A patch that mixes exposed hydrocarbon with small hydroxyl groups, backbone amides and scattered charges poses a double problem: a binder must cover the nonpolar surface while finding partners for the polar groups it takes out of water. The HflX C-terminal domain-containing protein from Clupeocephala presented such a patch to a 124-residue nanobody. All structures and binding outcomes described here were computed, and none was measured.

The target sequence, possibly a single domain of the protein, was: SYEPSEPNSLPISALRGQGLEELKTVVEEAIVRSTGKQVLTLPVDLSSSQLSWLYKEATVQEVDVNPDEGSAVVKVIISAAAYGRYRKMFQLS

The starting nanobody, numbered sequentially rather than by an antibody scheme, was: QVQLVESGGGLVQPGGSLRLSCAASGFTDSIVLMAWFRQAPGKEREGVSWLNVRNGKTTYVDSVKDRFTISRHNANNTVYLQMNMLKPEDTAIYYCAAHPVGGGYSDSGSNWYWGQGTQVTVSS

Predicted structure:
Amino acid sequence: SYEPSEPNSLPISALRGQGLEELKTVVEEAIVRSTGKQVLTLPVDLSSSQLSWLYKEATVQEVDVNPDEGSAVVKVIISAAAYGRYRKMFQLS
Amino acid sequence: QVQLVESGGGLVQPGGSLRLSCAASGFTDSIVLMAWFRQAPGKEREGVSWLNVRNGKTTYVDSVKDRFTISRHNANNTVYLQMNMLKPEDTAIYYCAAHPVGGGYSDSGSNWYWGQGTQVTVSS
């Protein structure tokens, strides 16, 4: 609930905003523990088939385009096995 | 059959405005990114603007930032590029592009679908 407007009081929605990032982290860790999958943030060349591959073989959560590089940063939930196949297919280290 | 059809190009004076439209049809998978690219005479095709269809986030190259606006009409899968304060340097063929979820892999390494292009000429 929202606290009264005093100089030293914080609205619950602002605290909730911080708590959302912490909750997101906790949920991501629980996914790893329960499924054997990991949450990764991967660079993707948008002129390649990397993004399509990730949509097909993993769970894409976020795509942030980097305009001057023709690339994106992609947040995915992916198994270790699928990530191994990804790295091999696109010749990544 | 997948189609992207651009319209709205033309001849305009410096400082003028144009709005490009792109009608997308025939996609069996959801589209995740829509974009505008352009190719000026003698230059390689370059990205101009991107729209993340899921969250609505827009991204622009610096040369068009604050002058161009990409937007989408959700009901009919149409994307727009509003181009304001046009300069001769904006003269190019403008292409609409779309990246669907799970599209087939291509030998070229890209799953973007492209329109035919529409000419924009900025000249006095």
């Amino acid at each position: 609930s929202y606290e009264p407007s005093e100089p030293n009081s914080l609205p619950i929605s602002a605290l909730r905003g911080q708590g959302l990032e912490e909750l997101k982290t906790v949920v991501e860790e629980a996914i790893v523990r329960s499924t054997g999958k990991q949450v990764l943030t991967l660079p993707v060349d948008l002129s390649s088939s990397q993004l399509s591959w990730l949509y097909k073989e993993a769970t894409v959560q976020e795509v942030d385009v980097n305009p001057d590089e023709g690339s994106a940063v992609v947040k995915v939930i992916i198994s270790a096995a699928a990530y191994g196949r990804y790295r091999k297919m696109f010749q990544l280290s | 059959q997948v189609q992207l059809v651009e319209s709205g190009g033309g001849l305009v004076q410096p400082g003028g405005s144009l709005r490009l439209s792109c009608a997308a049809s025939g996609f069996t998978d959801s589209i995740v990114l829509m974009a505008w690219f352009r190719q000026a005479p003698g230059k390689e095709r370059e990205g101009v603007s991107w729209l993340n269809v899921r969250n609505g986030k827009t991204t622009y190259v610096d040369s068009v930032k604050d002058r161009f606006t990409i937007s989408r009409h959700n009901a009919n899968n149409t994307v727009y590029l509003q181009m304001n304060m046009l300069k001769p340097e904006d003269t190019a063929i403008y292409y609409c592009a779309a990246h669907p979820v799970g599209g087939g892999y291509s030998d070229s390494g890209s799953n973007w679908y492209w329109g035919q292009g529409t000419q924009v000429t900025v000249s006095s």

In the starting model, the binder's CDR1 set V32 against target Y55 and L33 against target V63 and V65. In CDR2, W50 and T59 covered target V65 and P67, and K57 formed a salt bridge with target D64. CDR3 lay along the target helix from S49 to K56, with binder W112 reaching target L46. Each variant was made from the baseline, the best design up to that point.

The takeaway for R54H/T59E/G102A/G103S was that predicted binding deteriorated sharply. Binder E59 still lay against target V65 and P67, but brought a carboxylate to a nonpolar surface, possibly at a cost in desolvation. The other swapped positions touched the target lightly at most, and binder Y105 gained a hydrogen bond to target W53. No single swap could be blamed.

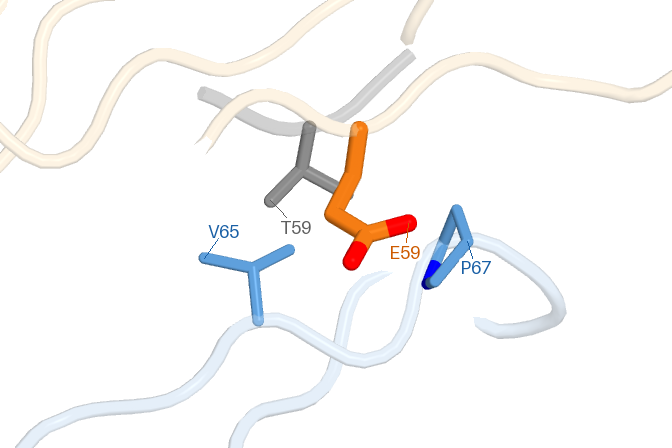
Binder swap T59E beside target V65 and P67, with the old side chain gray, the new one orange and target residues blue. Throughout, dashed lines are the polar contacts of just the one model drawn; the text follows the consensus of the predictions, so the two can differ.

When M34V/R54N/H99Y was evaluated, it was predicted to bind more strongly than the starting design and became the baseline. Binder Y99 kept the histidine's packing against target L51 and S52 and now hydrogen-bonded to the backbone of S48 and S52, plausibly through its longer reach. Binder position 34 stayed off the target and position 54 only grazed it, although either swap might have contributed.

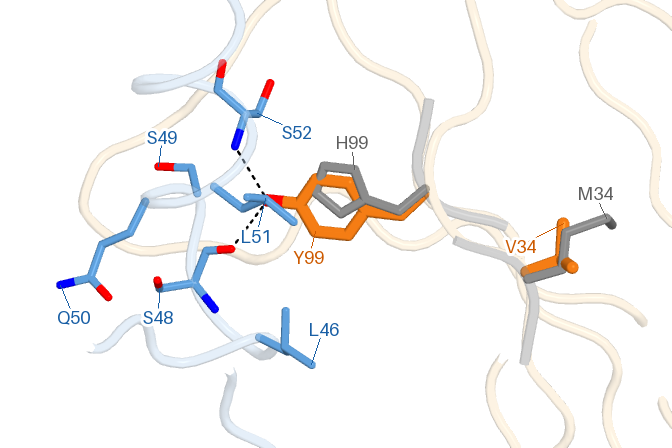
H99Y and M34V, with target L46 and S48 through S52.

The predicted consequence of T59Y/Y99N/S110Q was weakened binding. Binder Y59 added hydrogen bonds to target D64 and the V63 backbone, but the short N99 scarcely reached target L51 and S52, and position 110 lost its backbone hydrogen bond to target S47. The losses in CDR3 may have outweighed the new CDR2 contacts.

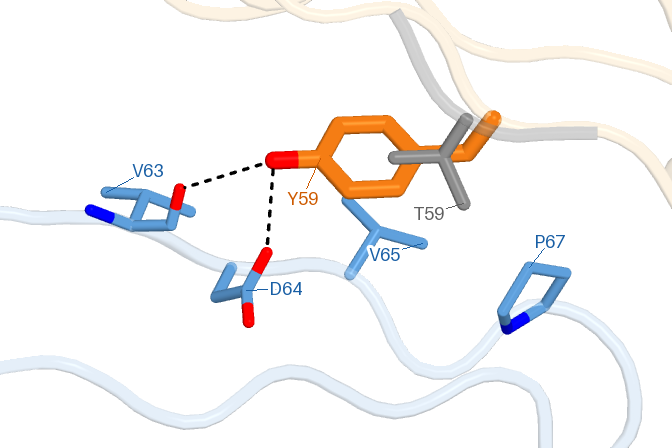
T59Y beside target V63, D64, V65 and P67.

For V101P, the upshot was that modelled binding deteriorated. Proline retained the valine's contact with target Y55 and added a backbone hydrogen bond to target S52, so the contacts did not explain the decline. Its ring may have restricted the loop unfavorably.

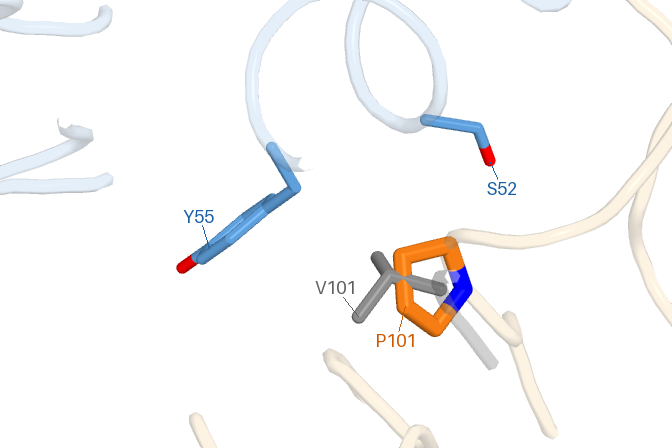
V101P with target S52 and Y55.

On evaluation, D107P was expected to bind more strongly than the baseline and was carried forward. The aspartate had only brushed target S49, M89 and F90, whereas proline nestled against M89 and F90. A nonpolar ring probably suited these hydrophobic side chains better than a charge did. Elsewhere, binder L33, V101 and N111 gained packing against target L46, S52 and S49, respectively, while binder V61 lost its packing against target P67.

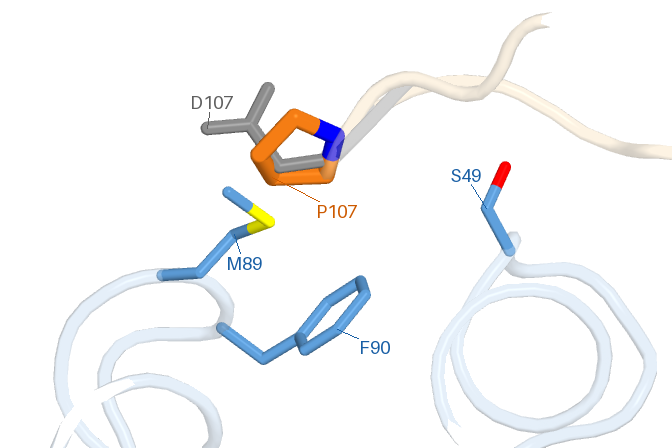
D107P near target S49, M89 and F90.

N54R/P100V/G103P/G104D resulted in strengthened predicted binding, and all of its swaps entered the baseline. The restored binder R54 lay against target Y55, replacing the asparagine's hydrogen bond. The swapped CDR3 residues made only glancing contacts, but neighboring G102 gained backbone hydrogen bonds to target S52 and K56, while binder N52 and G109 lost theirs to the backbone of target V63 and S49. The loop may have settled better along the helix, though no swap was isolated.

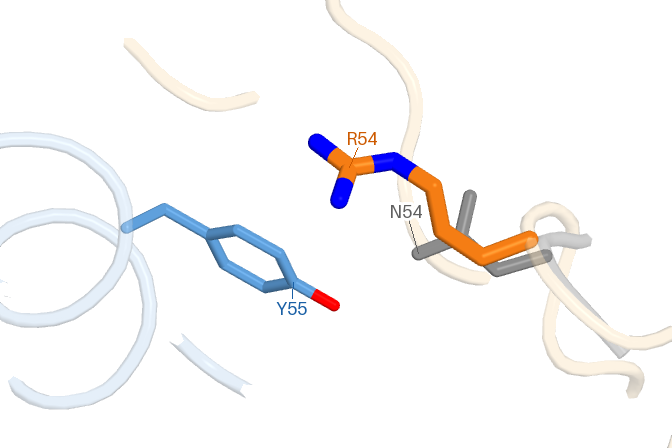
N54R beside target Y55.

The takeaway for Y99F was that computed binding deteriorated. Phenylalanine still covered target L51 and S52 and also met Y55, but the hydrogen bonds to the target backbone at S48, L51 and S52 disappeared. Binder L33 and V101 lost some packing too. Because this swap removed only a hydroxyl, it suggested that the group helped seat the ring against the helix.

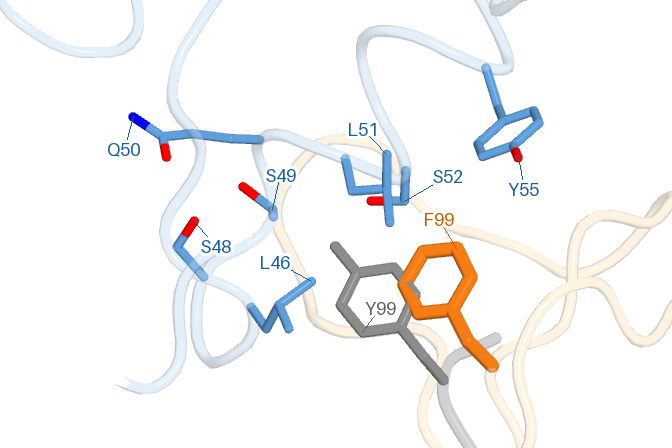
Y99F with target L46, S48 through S52, and Y55.

Once evaluated, W50Y/T59M/Y99I/Y105M was predicted to bind far more weakly than the baseline. Binder Y50 and M59 both stayed on target V65, but I99 lost the tyrosine's hydrogen bonds and close packing. Binder M105 met target S52, whereas Y105 had lain against target W53 and K56 and hydrogen-bonded to E57. Removing both CDR3 tyrosines was a plausible cause.

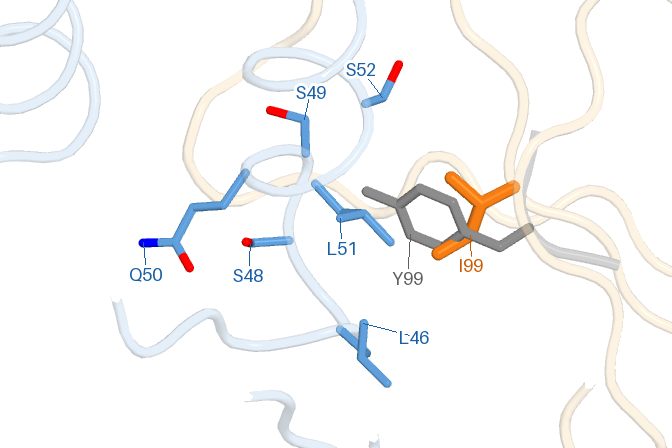
Y99I with target L46 and S48 through S52.

The modelled consequence of L33E/Y99P/V101P/G109L was greatly weakened binding. The variant could not be placed reliably, so its contacts were unknown. It put a charge where binder L33 had met target L46, L51 and V65, removed the ring and hydroxyl of binder Y99, and repeated the unfavorable V101P. Any of these could have contributed.

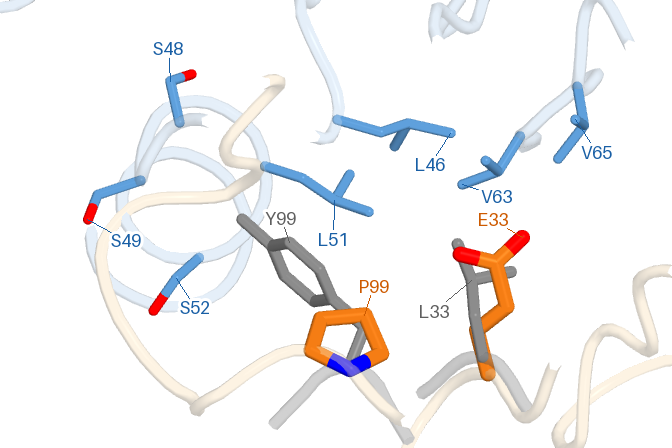
Y99P and L33E laid onto the baseline pose, with target L46, S48, L51, S52, V63 and V65.

For S106G, the finding was that predicted binding held roughly steady, and the baseline kept its serine. A backbone hydrogen bond to target S49 was lost, as was the packing of binder P107 against target M89. Neither appeared essential in this setting.

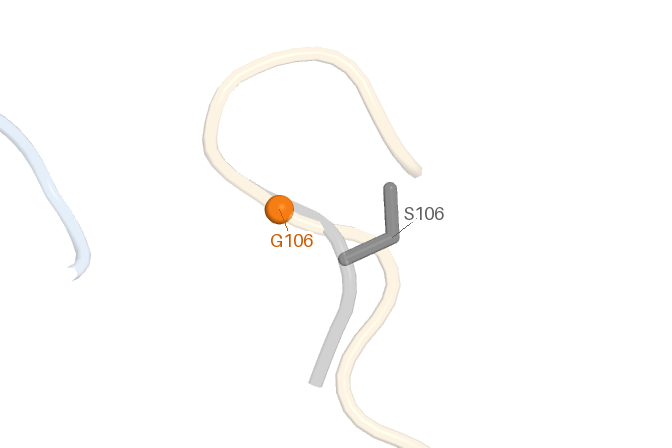
S106G, with no target residue close enough to be drawn.

When N52D/R54K/P107Y was assessed, it was predicted to bind much more weakly than the baseline. The nanobody shifted on the target: binder Y107 lay against target K24 and E28 instead of M89 and F90, binder D52 formed a salt bridge with target R33, and binder K54 no longer met target Y55. The new contacts apparently did not compensate, and which swap caused the move was unresolved.

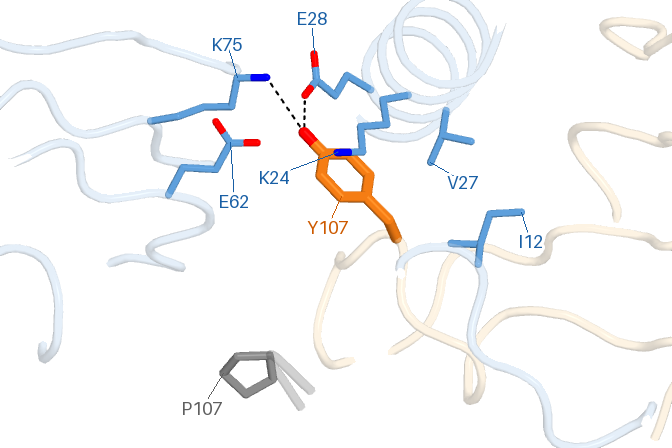
P107Y with the baseline binder laid onto the variant's pose, near target I12, K24, V27, E28, E62 and K75.

R54F/Y99N/P107Y led to severely weakened binding in the prediction. No trustworthy arrangement of the complex emerged. The swaps replaced the binder residues that had met target Y55, the S48 to S52 stretch, and M89 and F90, so several parts of the interface may have been disturbed together.

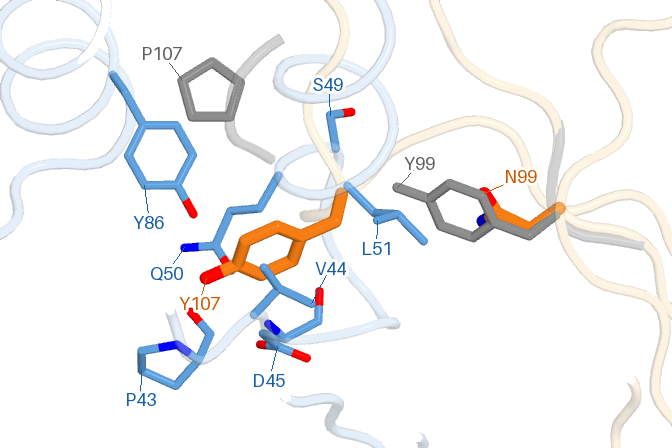
P107Y and Y99N laid onto the baseline pose, with target P43 through D45, S49 through L51, and Y86.

The takeaway for G102N was that expected binding stayed about level, and the swap was not adopted. Asparagine kept the glycine's hydrogen bonds to target S52 and K56. These ran through the binder's backbone, which probably explained why the added side chain mattered little.

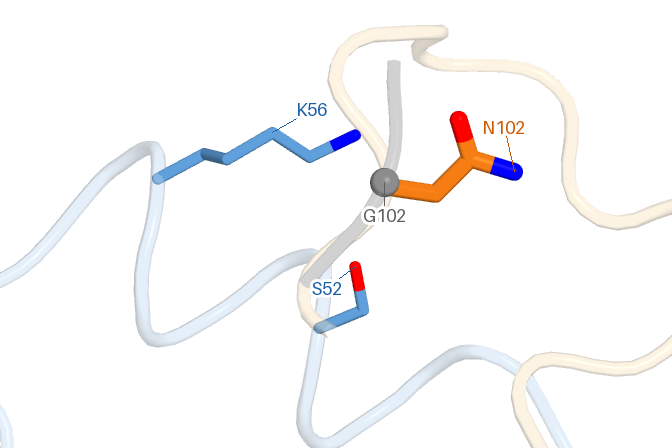
G102N beside target S52 and K56.

On evaluation, Y99F/D104F/S110V/N111H was computed to bind far more weakly than the baseline. Its placement was too uncertain to yield contacts. Besides losing the hydroxyl of binder Y99, it replaced binder N111, which had hydrogen-bonded to target S49 and S52, and made peripheral polar positions hydrophobic. A poorer match to this serine-rich surface was one possible explanation.

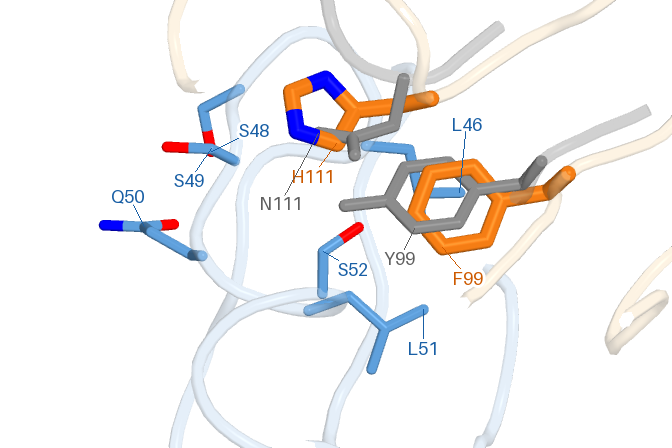
Y99F and N111H with target L46 and S48 through S52.

The predicted consequence of Y99H/Y105R/S106T/S110N was much weaker binding. Binder H99 retained only the packing against target L51, and R105 gave up the tyrosine's contacts with target W53, K56 and E57. Binder T106 lost the backbone hydrogen bond to target S49, while position 110 remained marginal. Since S106G had shed that bond harmlessly, the tyrosine swaps were the likelier causes.

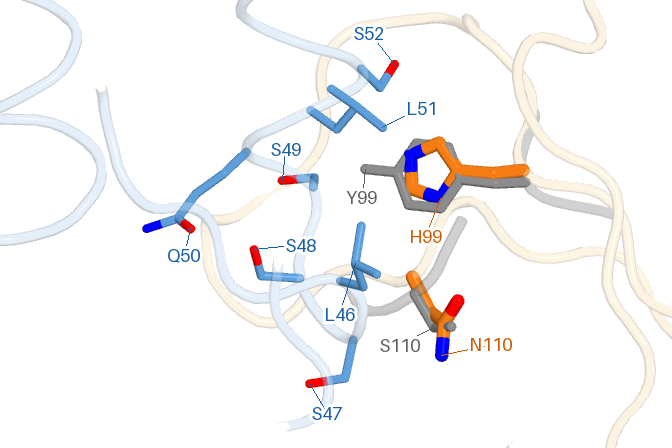
Y99H and S110N with target L46 through S52.

For G109E, the upshot was that modelled binding held about steady, leaving the baseline unchanged. Glycine had skimmed target S47 through S49, and glutamate made a backbone hydrogen bond to S49, while binder L33 lost its packing against target L46. The carboxylate may have been tolerated because it could stay solvated.

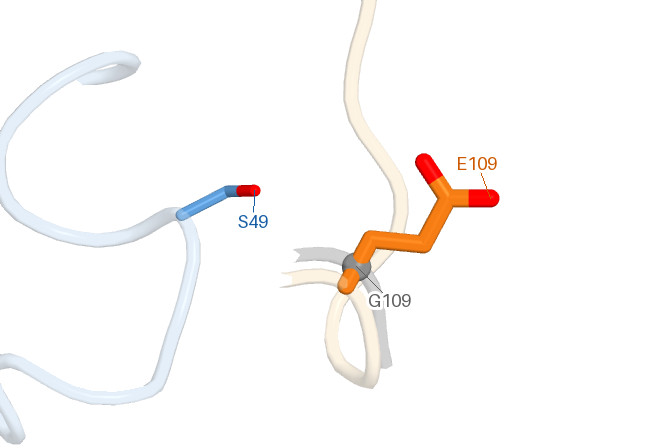
G109E beside target S49.

When L33Y was evaluated, it was predicted to bind far more weakly than the baseline. The leucine had fitted among target L46, L51 and V65, and this swap alone left the nanobody without a dependable pose. That hydrophobic cluster probably could not accommodate a larger, rigid ring with a polar tip.

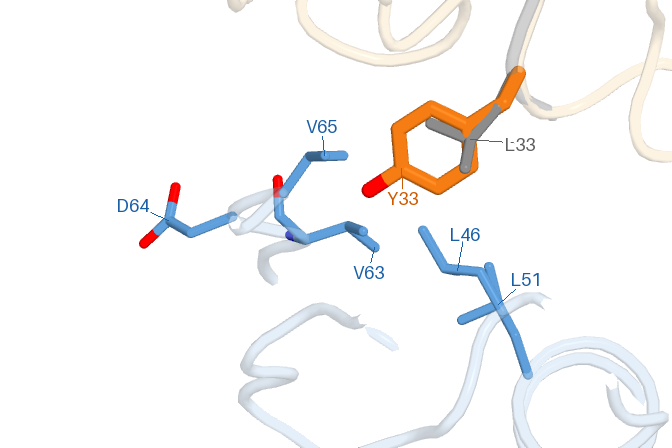
L33Y laid onto the baseline pose, with target L46, L51 and V63 through V65.

The computed effect of L33R/G102T/D104E was greatly weakened binding. No reliable model of the contacts was obtained. A long, charged arginine facing target L46, L51 and V65 was a likely liability, although the accompanying CDR3 swaps could not be excluded.

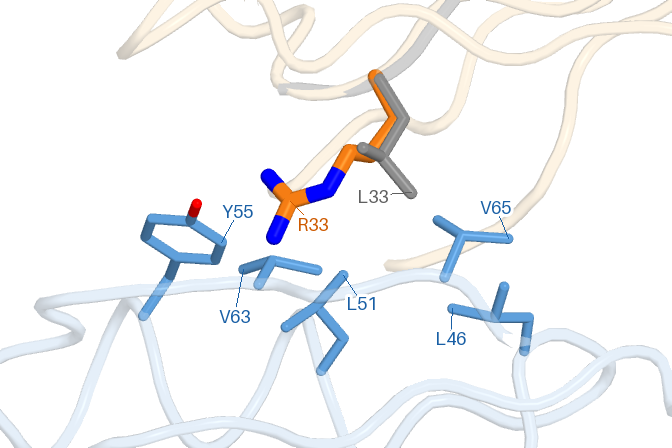
L33R laid onto the baseline pose, with target L46, L51, Y55, V63 and V65.

The takeaway for V32I/L33A/N52I/Y99F was that predicted binding deteriorated steeply. Its pose was also uncertain. Alanine would have left much of the space of binder L33 empty, and Y99F had already been unfavorable alone. The effects of the isoleucines, at positions that had faced target Y55 and V63, could not be separated.

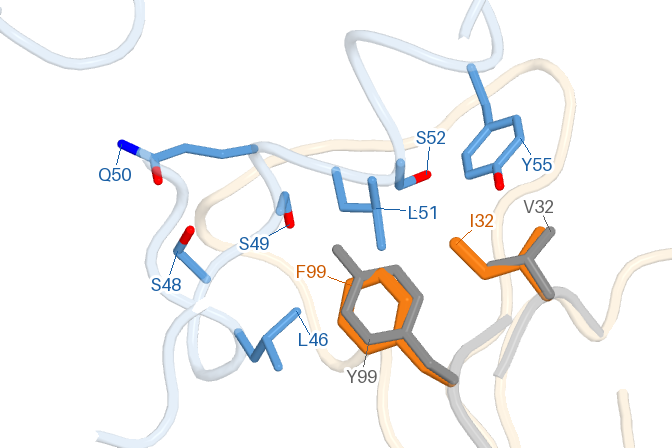
Y99F and V32I laid onto the baseline pose, with target L46, S48 through S52, and Y55.

The best design overall carried M34V/H99Y/P100V/G103P/G104D/D107P, with binder position 54 returned to its original arginine. It was predicted to bind far better than the starting nanobody, and its interface was modelled with confidence.

Its sequence was: QVQLVESGGGLVQPGGSLRLSCAASGFTDSIVLVAWFRQAPGKEREGVSWLNVRNGKTTYVDSVKDRFTISRHNANNTVYLQMNMLKPEDTAIYYCAAYVVGPDYSPSGSNWYWGQGTQVTVSS

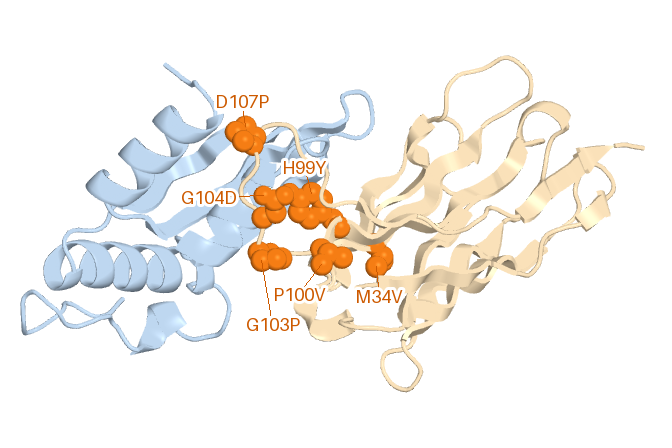
The whole final complex, with the target pale blue, the binder pale orange and side chains that differ from the start shown as orange spheres.

Taken together, the predictions favored a binder that combined fitted nonpolar side chains with hydrogen bonds along the target helix. Single swaps supported leucine at binder position 33 against target L46, L51 and V65; tyrosine at 99, offering both a ring and a hydroxyl to target S48 through S52; valine over proline at 101 beside target Y55 and K56; and proline over aspartate at 107 against target M89 and F90. Binder Y105 and N111 also engaged the helix, although they were changed only alongside other residues.

The favored interface further retained binder V32 and R54 on target Y55, binder W50 and T59 on target V65 and P67, binder K57 paired with target D64, and binder W112 on target L46, none of them tested alone. G102N, S106G and G109E were each tolerated without predicted gain. The predictions argued most clearly against a bulky aromatic at binder position 33 and against losing the hydroxyl at 99. With less certainty, they also disfavored a charged or very small residue at 33, a carboxylate at 59, a nonaromatic residue at 105 and a tyrosine at 107.